The target is a CENP-V/GFA domain-containing protein from Pleosporineae.

Target sequence: MTDPAPTKPPLPVFDPQNCQTYPASCHCGIVQYSVLLSPPLAESKVVSCNCSICTRNGYLLVYPERSQLQVKSGEEMLRGYSFGRKRNLHRFCGSCGSAVWFDPRMAEFGDAPPDLLGVNVRMLHGVKVEELDVVHVEDTNL

Starting nanobody, numbered sequentially along the chain: QVQLVESGGGLVQAGGSLRLSCAASGSTLSDYAMGWYRQAPGKQRELVAAIGIFGDLYYADSVKGRFTLSRDNAKNTVYLQMNSLKPEDTAVYYCNVFGIEDYWGQGTQVTVSS

Co-folded model of the target and the binder:
């Protein structure tokens, strides 16, 4: 048995010839952003993790690089929540509570590139959750 | 294409009131979350009040209790009632529709003298 499993899946290779940008927002519409995914979401593995925060937030996750997510407006409403070692910063809308993404703060903690975010695909517009290729990941610890 | 026109700014003494208006054309404002921002010279633009698609309201701590945001769907207009104005409220005020790219109009200047 290896050391505690990392929270991230194997990364697909970014291909600028096979990518798509998705508009996204919180439920009330104040926090607006876009997410560039390669491959497009329909071809992506989407992670459902059984750890407590992922379960409670209902995360369905993809892991783009930080530069692939652009906040367009409403950043002032983003709030942050961290627990345990206070490493992962879980972002949510301070008005409606929508869990939008989490930031493992990889550069701040000296992790090797790429510098990833955990993005909740439930907030992407036009997503049909029942059509996603979901991979269930077990986390034995928080 | 959504067009937003801010109005109602001006010069006012501290303790006074102003009512800003944001009139929209080309889209129905009630379909979007809306915000009022302000920017003083040399400062970052800050969100002062917002209304979500479903009518939930946000106010920055610095204006809470003094500013009131309202929406008149029949007139396709959003208002910012600003009471008990302070010199630190001096700024250019902008309305903005969350999620619509590239629109920051000229804004409306509010100057609060002591």
């Amino acid at each position: 048995m290896t050391d505690p499993a990392p929270t991230k899946p194997p990364l697909p290779v970014f291909d600028p010839q096979n990518c798509q940008t998705y508009p996204a927002s919180c439920h009330c519409g104040i926090v607006q952003y876009s997410v560039l995914l390669s491959p497009p979401l329909a071809e992506s593995k989407v992670v459902s993790c059984n750890c407590s925060i992922c379960t409670r937030n209902g995360y369905l996750l993809v892991y783009p690089e930080r530069s692939q997510l652009q906040v367009k407006s409403g950043e002032e409403m983003l709030r942050g929540y961290s627990f345990g070692r206070k490493r992962n910063l879980h972002r949510f809308c301070g008005s409606c509570g929508s869990a939008v993404w989490f930031d493992p703060r990889m550069a701040e903690f000296g992790d090797a590139p790429p510098d990833l975010l955990g993005v909740n695909v439930r907030m992407l517009h036009g997503v049909k959750v029942e059509e996603l290729d979901v991979v269930h990941v077990e986390d034995t610890n928080l | 294409q959504v067009q937003l026109v801010e109005s109602g700014g001006g010069l006012v003494q501290a303790g006074g009131s102003l009512r800003l208006s944001c009139a929209a054309s080309g889209s129905t404002l009630s379909d979007y979350a809306m915000g009022w921002y302000r920017q003083a010279p040399g400062k970052q633009r800050e969100l002062v009040a917002a209304i979500g698609i479903f009518g939930d309201l946000y106010y920055a701590d610095s204006v809470k209790g003094r500013f009131t945001l309202s929406r008149d769907n029949a007139k396709n207009t959003v208002y910012l009632q600003m009471n008990s104005l302070k010199p630190e409220d001096t700024a250019v005020y902008y309305c903005n529709v969350f999620g619509i790219e590239d629109y920051w109009g000229q804004g409306t200047q509010v100057t609060v003298s002591s």

Everything said here about structures and binding comes from computed predictions, not from measurements.

The first candidate, Gly99Asp in the binder's CDR3, is predicted to impair binding relative to the starting design. Gly99 makes a backbone hydrogen bond to the target's Ser73, which lies in a strand. With aspartate, the complex has no reliable modelled arrangement, so there are no new contacts to compare. Glycine can adopt backbone angles that other residues find costly, and a charged side chain may either strain this geometry or crowd the strand. The binder keeps Gly99.

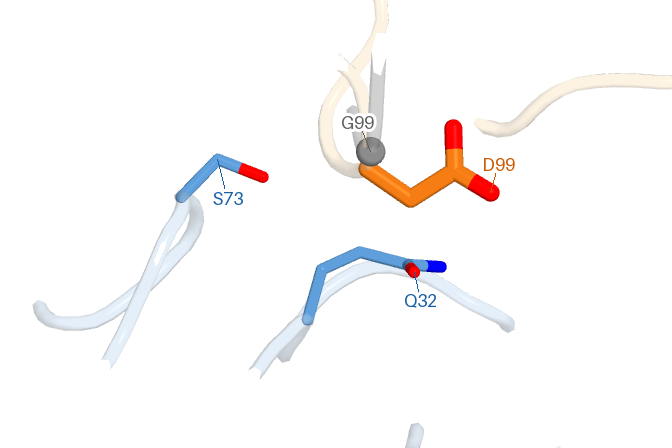
Gly99Asp is laid onto the earlier design's pose near the target's Gln32 and Ser73, with the old residue in gray, the new side chain in orange and target residues in blue. These views use one predicted model apiece and draw its polar contacts as dashes; the text goes by what most predictions agree on, which may be fewer bonds.

Tyr58Gly, in CDR2, scores below the starting design. The tyrosine rests against the target's Met77, a helix residue with a flexible, nonpolar side chain, and the glycine variant cannot be placed on the target with confidence. Removing the whole side chain takes away that nonpolar contact and also loosens the binder's backbone. Either could explain the result, which does not establish a need for an aromatic ring. The change is dropped.

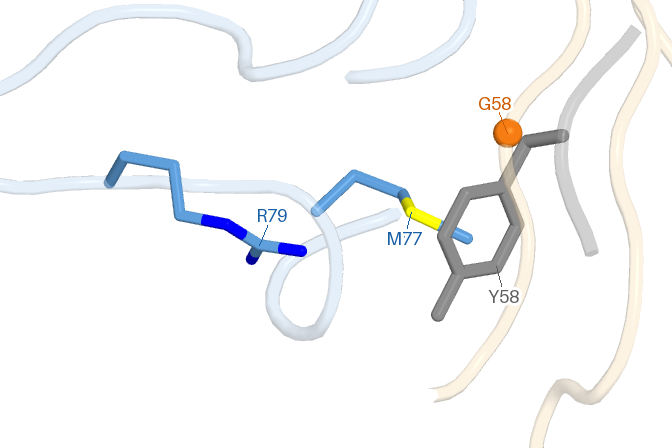
Tyr58Gly is shown with the target's Met77 and Arg79.

The next candidate combines Ile53Leu in CDR2 with Phe98Ala and Gly99Arg in CDR3, and the predicted effect is negative. In the starting design, Ile53 lies against the target's Cys28 and shares a backbone-to-backbone hydrogen bond with it, while Phe98 covers the target's Ile30, Ser73 and Gly74. No dependable binding mode emerges for the variant. Alanine gives up most of the nonpolar surface at 98, arginine adds bulk and charge at the Ser73 hydrogen bond, and leucine alters the branching at 53. Their effects cannot be separated, and none is retained.

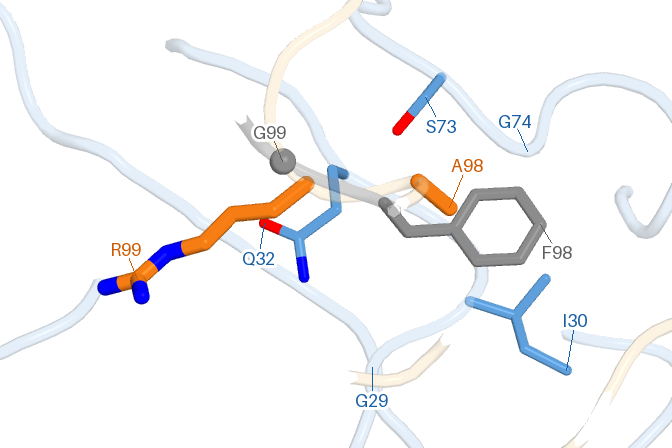
Phe98Ala and Gly99Arg are overlaid on the earlier pose beside the target's Gly29, Ile30, Gln32, Ser73 and Gly74.

Ala33Ser, in CDR1, is predicted to impair binding. The alanine's methyl group fits against Gly29 and Ile30 in a target loop, whereas the serine variant's position on the target is uncertain. Serine adds only a hydroxyl, but a hydroxyl pays a price for leaving water unless it finds a hydrogen-bonding partner. This spot probably offers no suitable one, and Ala33 stays.

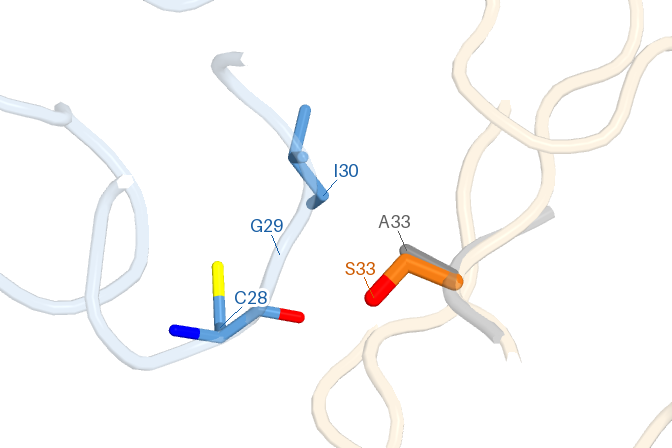
Ala33Ser is superimposed on the earlier pose next to the target's Cys28, Gly29 and Ile30.

A candidate carrying Asp56Tyr in CDR2, along with Phe98Arg and Gly99Tyr, scores below the starting design. Asp56 normally hydrogen-bonds to Ser95 in a target loop, and the other changes fall on the CDR3 residues that meet the target's Ile30, Ser73 and Gly74. The prediction does not settle on a trustworthy complex. A charge next to the nonpolar Ile30 could be unfavorable, as could large rings in place of two small residues, but no single cause can be assigned. The starting design remains the best design so far.

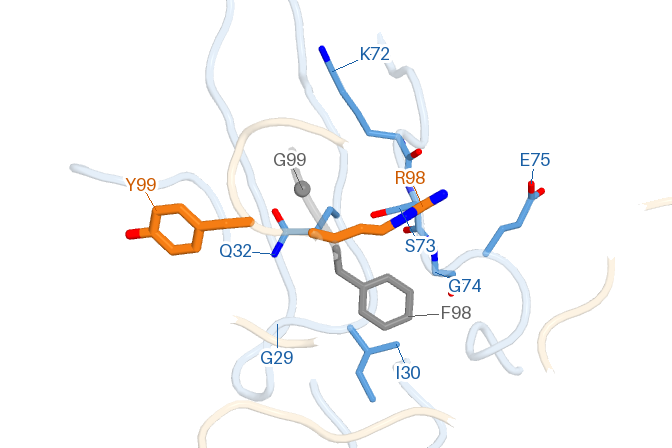
Phe98Arg and Gly99Tyr are placed on the earlier pose near target residues that include Ile30, Gln32, Lys72, Ser73 and Gly74.

For Asp56Asn, the predicted effect is positive. Asparagine keeps the hydrogen bond to the target's Ser95 and adds a close contact with the target's Cys28. The two side chains have nearly the same size and shape, but the amide is neutral and can donate hydrogen bonds as well as accept them. It is plausibly easier to bury against these loops than a carboxylate, which holds water tightly. This candidate becomes the best design so far.

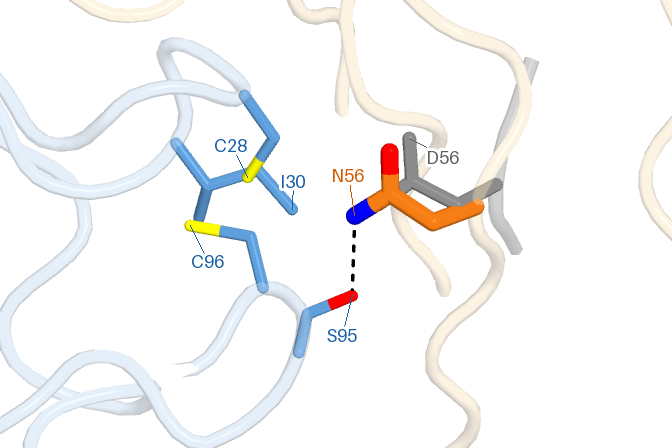
Asp56Asn is shown among the target's Cys28, Ile30, Ser95 and Cys96.

Gly52Tyr, in CDR2, scores far below the Asn56 design. Gly52 only grazes the target's Cys28 and Ile30, and with tyrosine there the binder finds no convincing placement. A light contact at a glycine need not mean that there is space to fill. Here the backbone already runs close to the target, so a large ring would probably push the surfaces apart and disturb the hydrogen bond made by the binder's neighboring Ile53. Gly52 is kept.

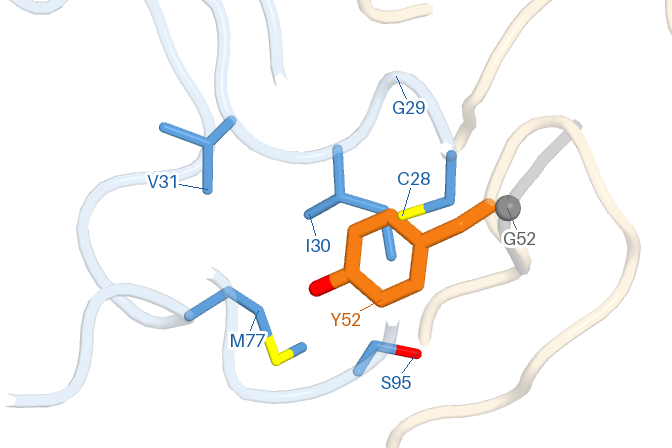
Gly52Tyr is laid onto the earlier pose among target residues that include Cys28, Gly29, Ile30, Met77 and Ser95.

Together, Asn56Gly, Phe98Leu and Gly99Asn are predicted to impair binding severely. Glycine removes the amide that reaches the target's Cys28 and Ser95, leucine offers less surface to the target's Ile30, Ser73 and Gly74, and asparagine puts a side chain where glycine bonds to the strand. The resulting model is too uncertain to read for contacts. With CDR2 and CDR3 altered at once, the loss cannot be traced to one change, and all three are discarded.

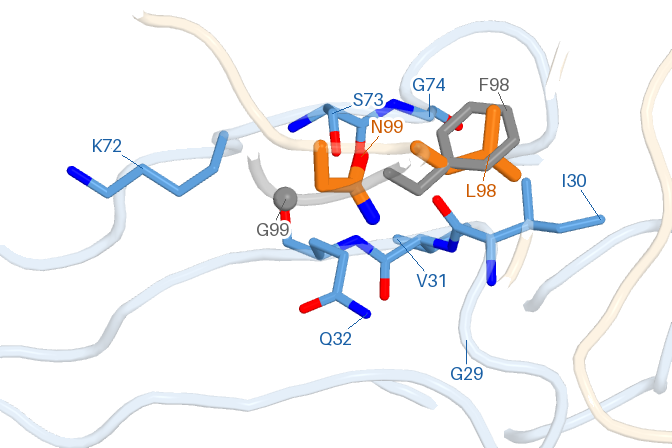
Phe98Leu and Gly99Asn are overlaid on the earlier pose near target residues that include Ile30, Gln32, Lys72, Ser73 and Gly74.

The predicted effect of Leu57Phe, in CDR2, is negative. Both leucine and phenylalanine merely brush the target's Ser95, so the ring gains nothing locally. The differences appear elsewhere: the binder's Phe54 picks up a contact with the target's Cys28, but Phe98 loses the target's Gly74 and Gly99 loses its backbone hydrogen bond to Ser73. This suggests a small shift of the whole binder that favors CDR2 at the expense of CDR3, though the contacts do not show what drives it. Leu57 stays.

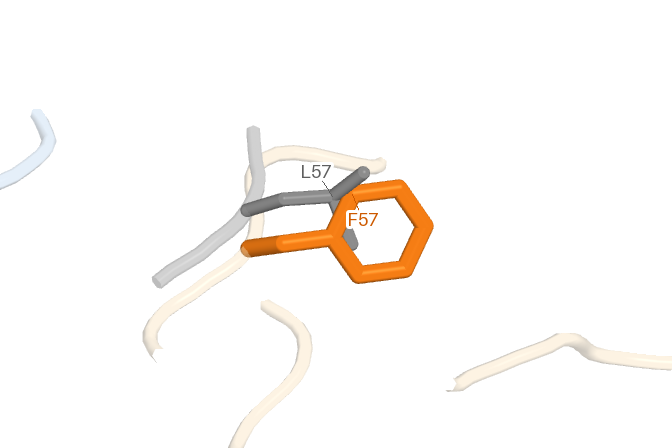
Leu57Phe is shown with no target residue close enough to be drawn.

Phe98Met is predicted to improve binding over the best design so far. Methionine still lies against the target's Ile30 and Ser73, although it gives up Gly74. Meanwhile the binder's Ala50 comes into contact with the target's Ile30, and Tyr58 reaches the target's Glu76. A slender, flexible side chain may preserve the nonpolar contact while letting the rest of the binder settle closer than the rigid ring allowed. Met98 is carried forward with Asn56.

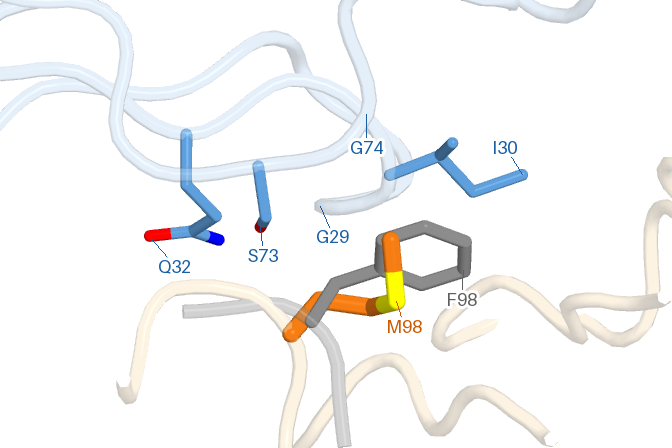
Phe98Met is shown against the target's Gly29, Ile30, Gln32, Ser73 and Gly74.

The candidate with Phe54Gly, Asn56Gln and Met98Phe scores far below the new best design so far. It strips away the CDR2 ring that leans on the target's His27, lengthens the amide that meets the target's Cys28 and Ser95, and restores the ring beside the target's Ile30 and Ser73. No well-defined complex is predicted. Earlier designs were placed on the target with Phe98, so the CDR2 changes probably contribute, although their shares are unknown. None of these changes is adopted.

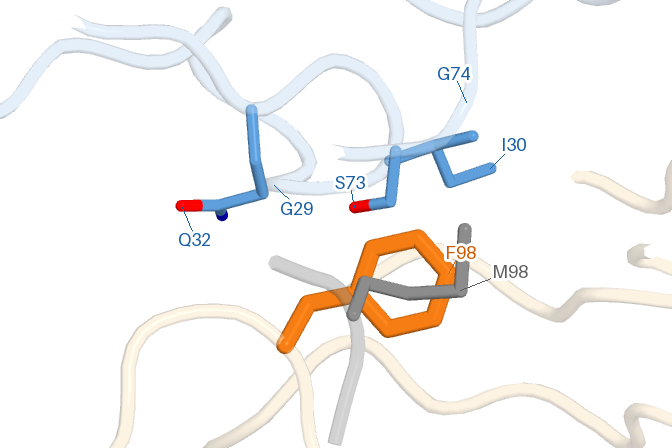
Met98Phe is shown with the target's Gly29, Ile30, Gln32, Ser73 and Gly74.

Leu29Ile in CDR1, combined with Met98Leu and Glu101Asp in CDR3, has a strongly negative predicted effect. Binder position 29 makes no lasting contact with the target before or after. Leu98 keeps the target's Ile30 but no longer reaches Ser73. Glu101 lies along the target's Lys72 and forms a salt bridge with it, whereas the shorter aspartate has no stable partner despite carrying the same charge.

The losses spread further, as the binder's Ala33 and Ala50 come away from the target's Ile30 and framework residue Leu47 leaves the target's Glu76. Reduced reach at 98 and 101 is a reasonable explanation, but this combination isolates neither and cannot exclude an indirect effect from position 29. It is set aside.

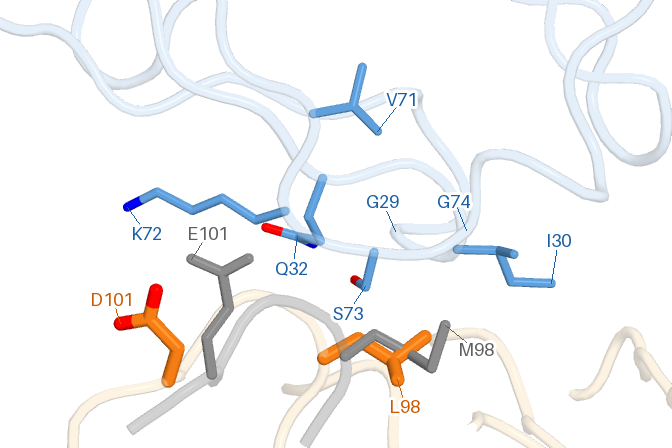
Met98Leu and Glu101Asp are shown near target residues that include Ile30, Val71, Lys72 and Ser73.

On its own, Glu101Trp is predicted to impair binding greatly. Tryptophan still touches the target's Lys72 but cannot form the salt bridge, and the binder's Ala50 loses its contact with the target's Ile30. Staying in touch with the lysine is evidently not enough. Taken with the aspartate variant, this suggests that the position suits a side chain with both negative charge and sufficient length, although the bulk of tryptophan may also hurt. Glu101 is retained.

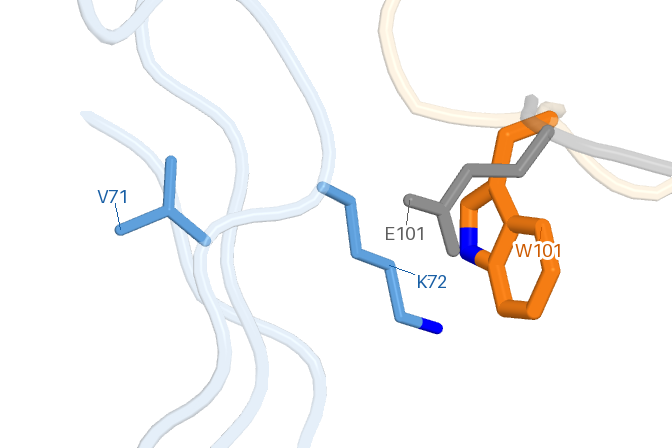
Glu101Trp is shown beside the target's Val71 and Lys72.

Asn56Tyr scores far below the best design so far. Asparagine nestles against the target's Cys28 and Ser95 while hydrogen-bonding to the serine, and the tyrosine variant yields no credible docked structure. Tyrosine can also form hydrogen bonds, but its hydroxyl sits much farther from the backbone, at the end of a rigid ring. The space between these target loops seems to call for a compact polar group, and Asn56 stays.

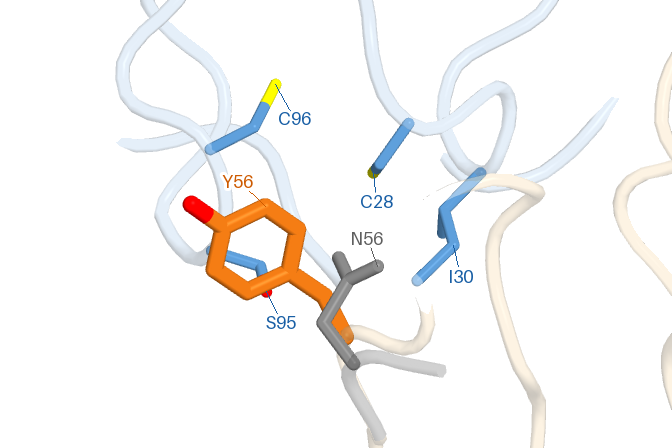
Asn56Tyr is superimposed on the earlier pose among the target's Cys28, Ile30, Ser95 and Cys96.

Three CDR2 changes, Gly52Tyr, Asn56Thr and Tyr58His, together have a large negative predicted effect. Threonine replaces the amide at the target's Ser95 with a shorter, branched group, and histidine puts a smaller, more polar ring where tyrosine meets the target's Glu76 and Met77. The binder's placement is again unresolved. Gly52Tyr alone already gave a large drop and could account for this one, so little can be concluded about Thr56 or His58. The best design so far is unchanged.

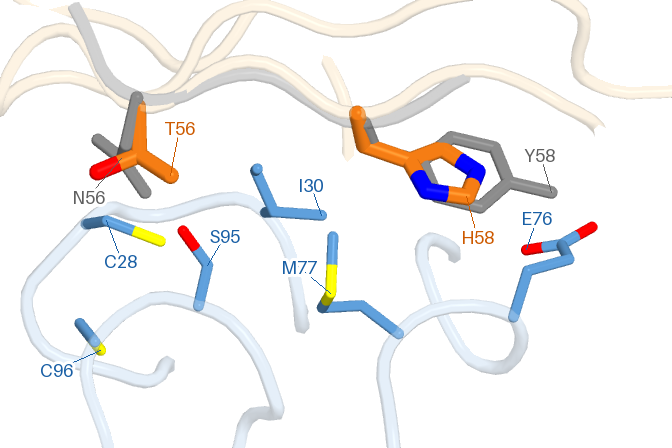
Asn56Thr and Tyr58His are laid onto the earlier pose near the target's Cys28, Ile30, Glu76, Met77, Ser95 and Cys96.

Ala33Asp is predicted to impair binding by a wide margin. It substitutes a carboxylate for the methyl group against the target's Gly29 and Ile30, and no reliable interface can be modelled. The outcome agrees with the serine result: both replacements are larger and more polar than alanine, and this looks like a snug, nonpolar site with nothing to offset a buried charge. The binder keeps Ala33.

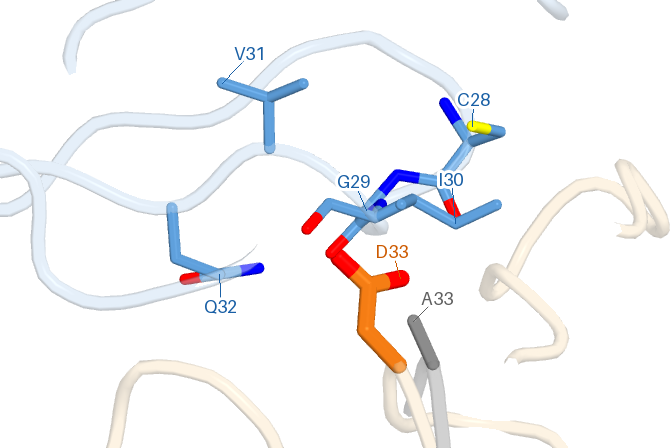
Ala33Asp is overlaid on the earlier pose beside the target's Cys28, Gly29, Ile30, Val31 and Gln32.

A candidate with Phe54Tyr, Tyr58Ala and Tyr59Leu, all in CDR2, scores above the best design so far. Tyr54 preserves the aromatic contact with the target's His27. Ala58 gives up the target's Glu76 but still meets Met77, which Leu59 now touches lightly, whereas Tyr59 had no steady contact. In addition, the binder's Leu47 reaches Met77, and the backbone of Leu57 gains a hydrogen bond to the target's Ser95.

Trimming the ring at 58 may let this stretch of the binder approach more closely, with alanine keeping a nonpolar contact and a backbone restraint that glycine lacks. No change was tested separately, however, so the credit belongs to the set, and all three are carried forward.

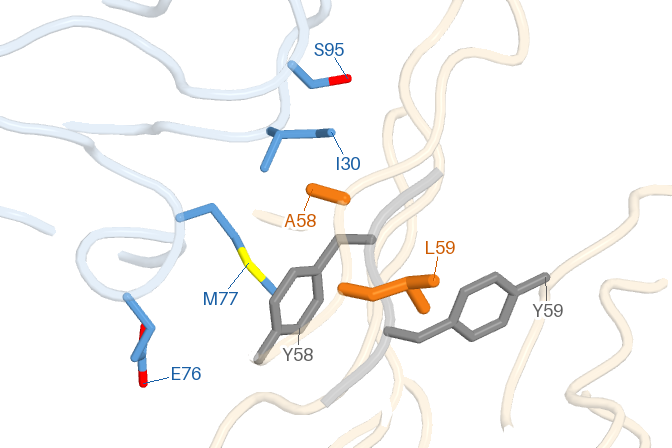
Tyr58Ala and Tyr59Leu are shown with the target's Ile30, Glu76, Met77 and Ser95.

With Ala58Thr, the predicted effect is negative. Threonine keeps the contact with the target's Met77 and extends to Ile30 and Ser95, but the binder's Glu101 loses touch with the target's Lys72. The branched side chain may wedge against the target and tilt CDR3 away, or its hydroxyl may be poorly satisfied. Touching more of the target locally does not help here, and Ala58 stays.

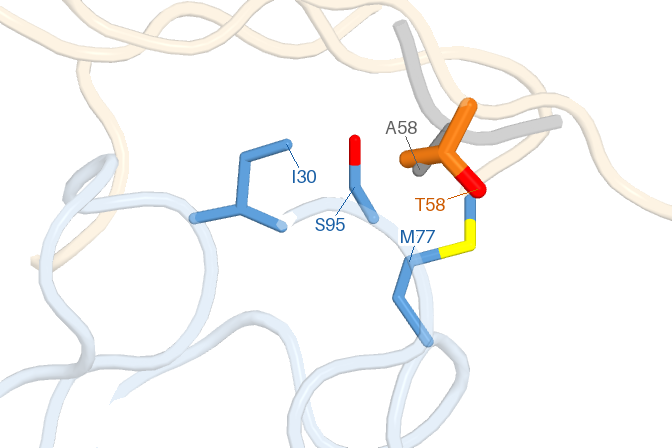
Ala58Thr is shown among the target's Ile30, Met77 and Ser95.

The best design overall carries Phe54Tyr, Asp56Asn, Tyr58Ala, Tyr59Leu and Phe98Met. It scores far above the starting design, and its interface is predicted with confidence.

Final sequence: QVQLVESGGGLVQAGGSLRLSCAASGSTLSDYAMGWYRQAPGKQRELVAAIGIYGNLALADSVKGRFTLSRDNAKNTVYLQMNSLKPEDTAVYYCNVMGIEDYWGQGTQVTVSS

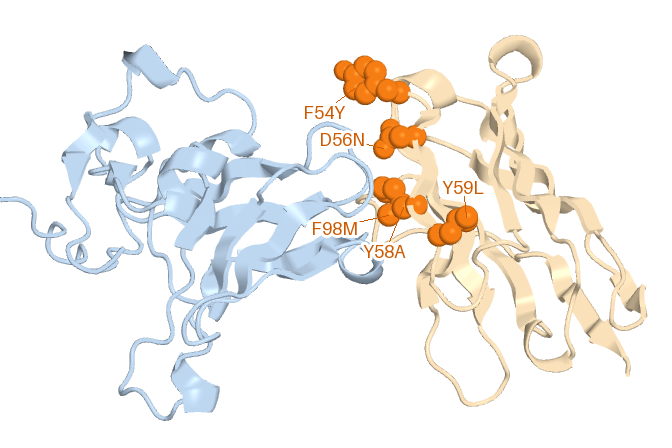
The final complex is shown with the target in pale blue, the binder in pale orange and the side chains that differ from the start as orange spheres.

For this target, the predictions favor a close fit around the loop from His27 to Ile30. The target's Ile30 is met by the binder's Ala33, Ala50 and Met98, with alanine preferred to serine or aspartate at 33 and flexible methionine preferred to phenylalanine at 98. An aromatic residue at binder position 54 lies against the target's His27, and Ile53 anchors its backbone to the target's Cys28. The target's Ser95 is best served by a compact, neutral amide at 56, joined by a backbone hydrogen bond from Leu57.

At the target's helix, the favored arrangement has the binder's Leu47 against Glu76 and Met77, with Ala58 also against Met77. At the target's strand, it has Gly99 bonded through its backbone to Ser73 and Glu101 beside Lys72, although the final model shows that pair in contact without the earlier salt bridge.

The predictions disfavor large rings at binder positions 52, 56 and 101, phenylalanine at 57, polar groups at 33, and glycine or threonine at 58. Every candidate that replaced Gly99 also scores lower. Above all, they favor side chains that let CDR2 and CDR3 sit against the target together, since a contact gained by one loop can cost the other its hold.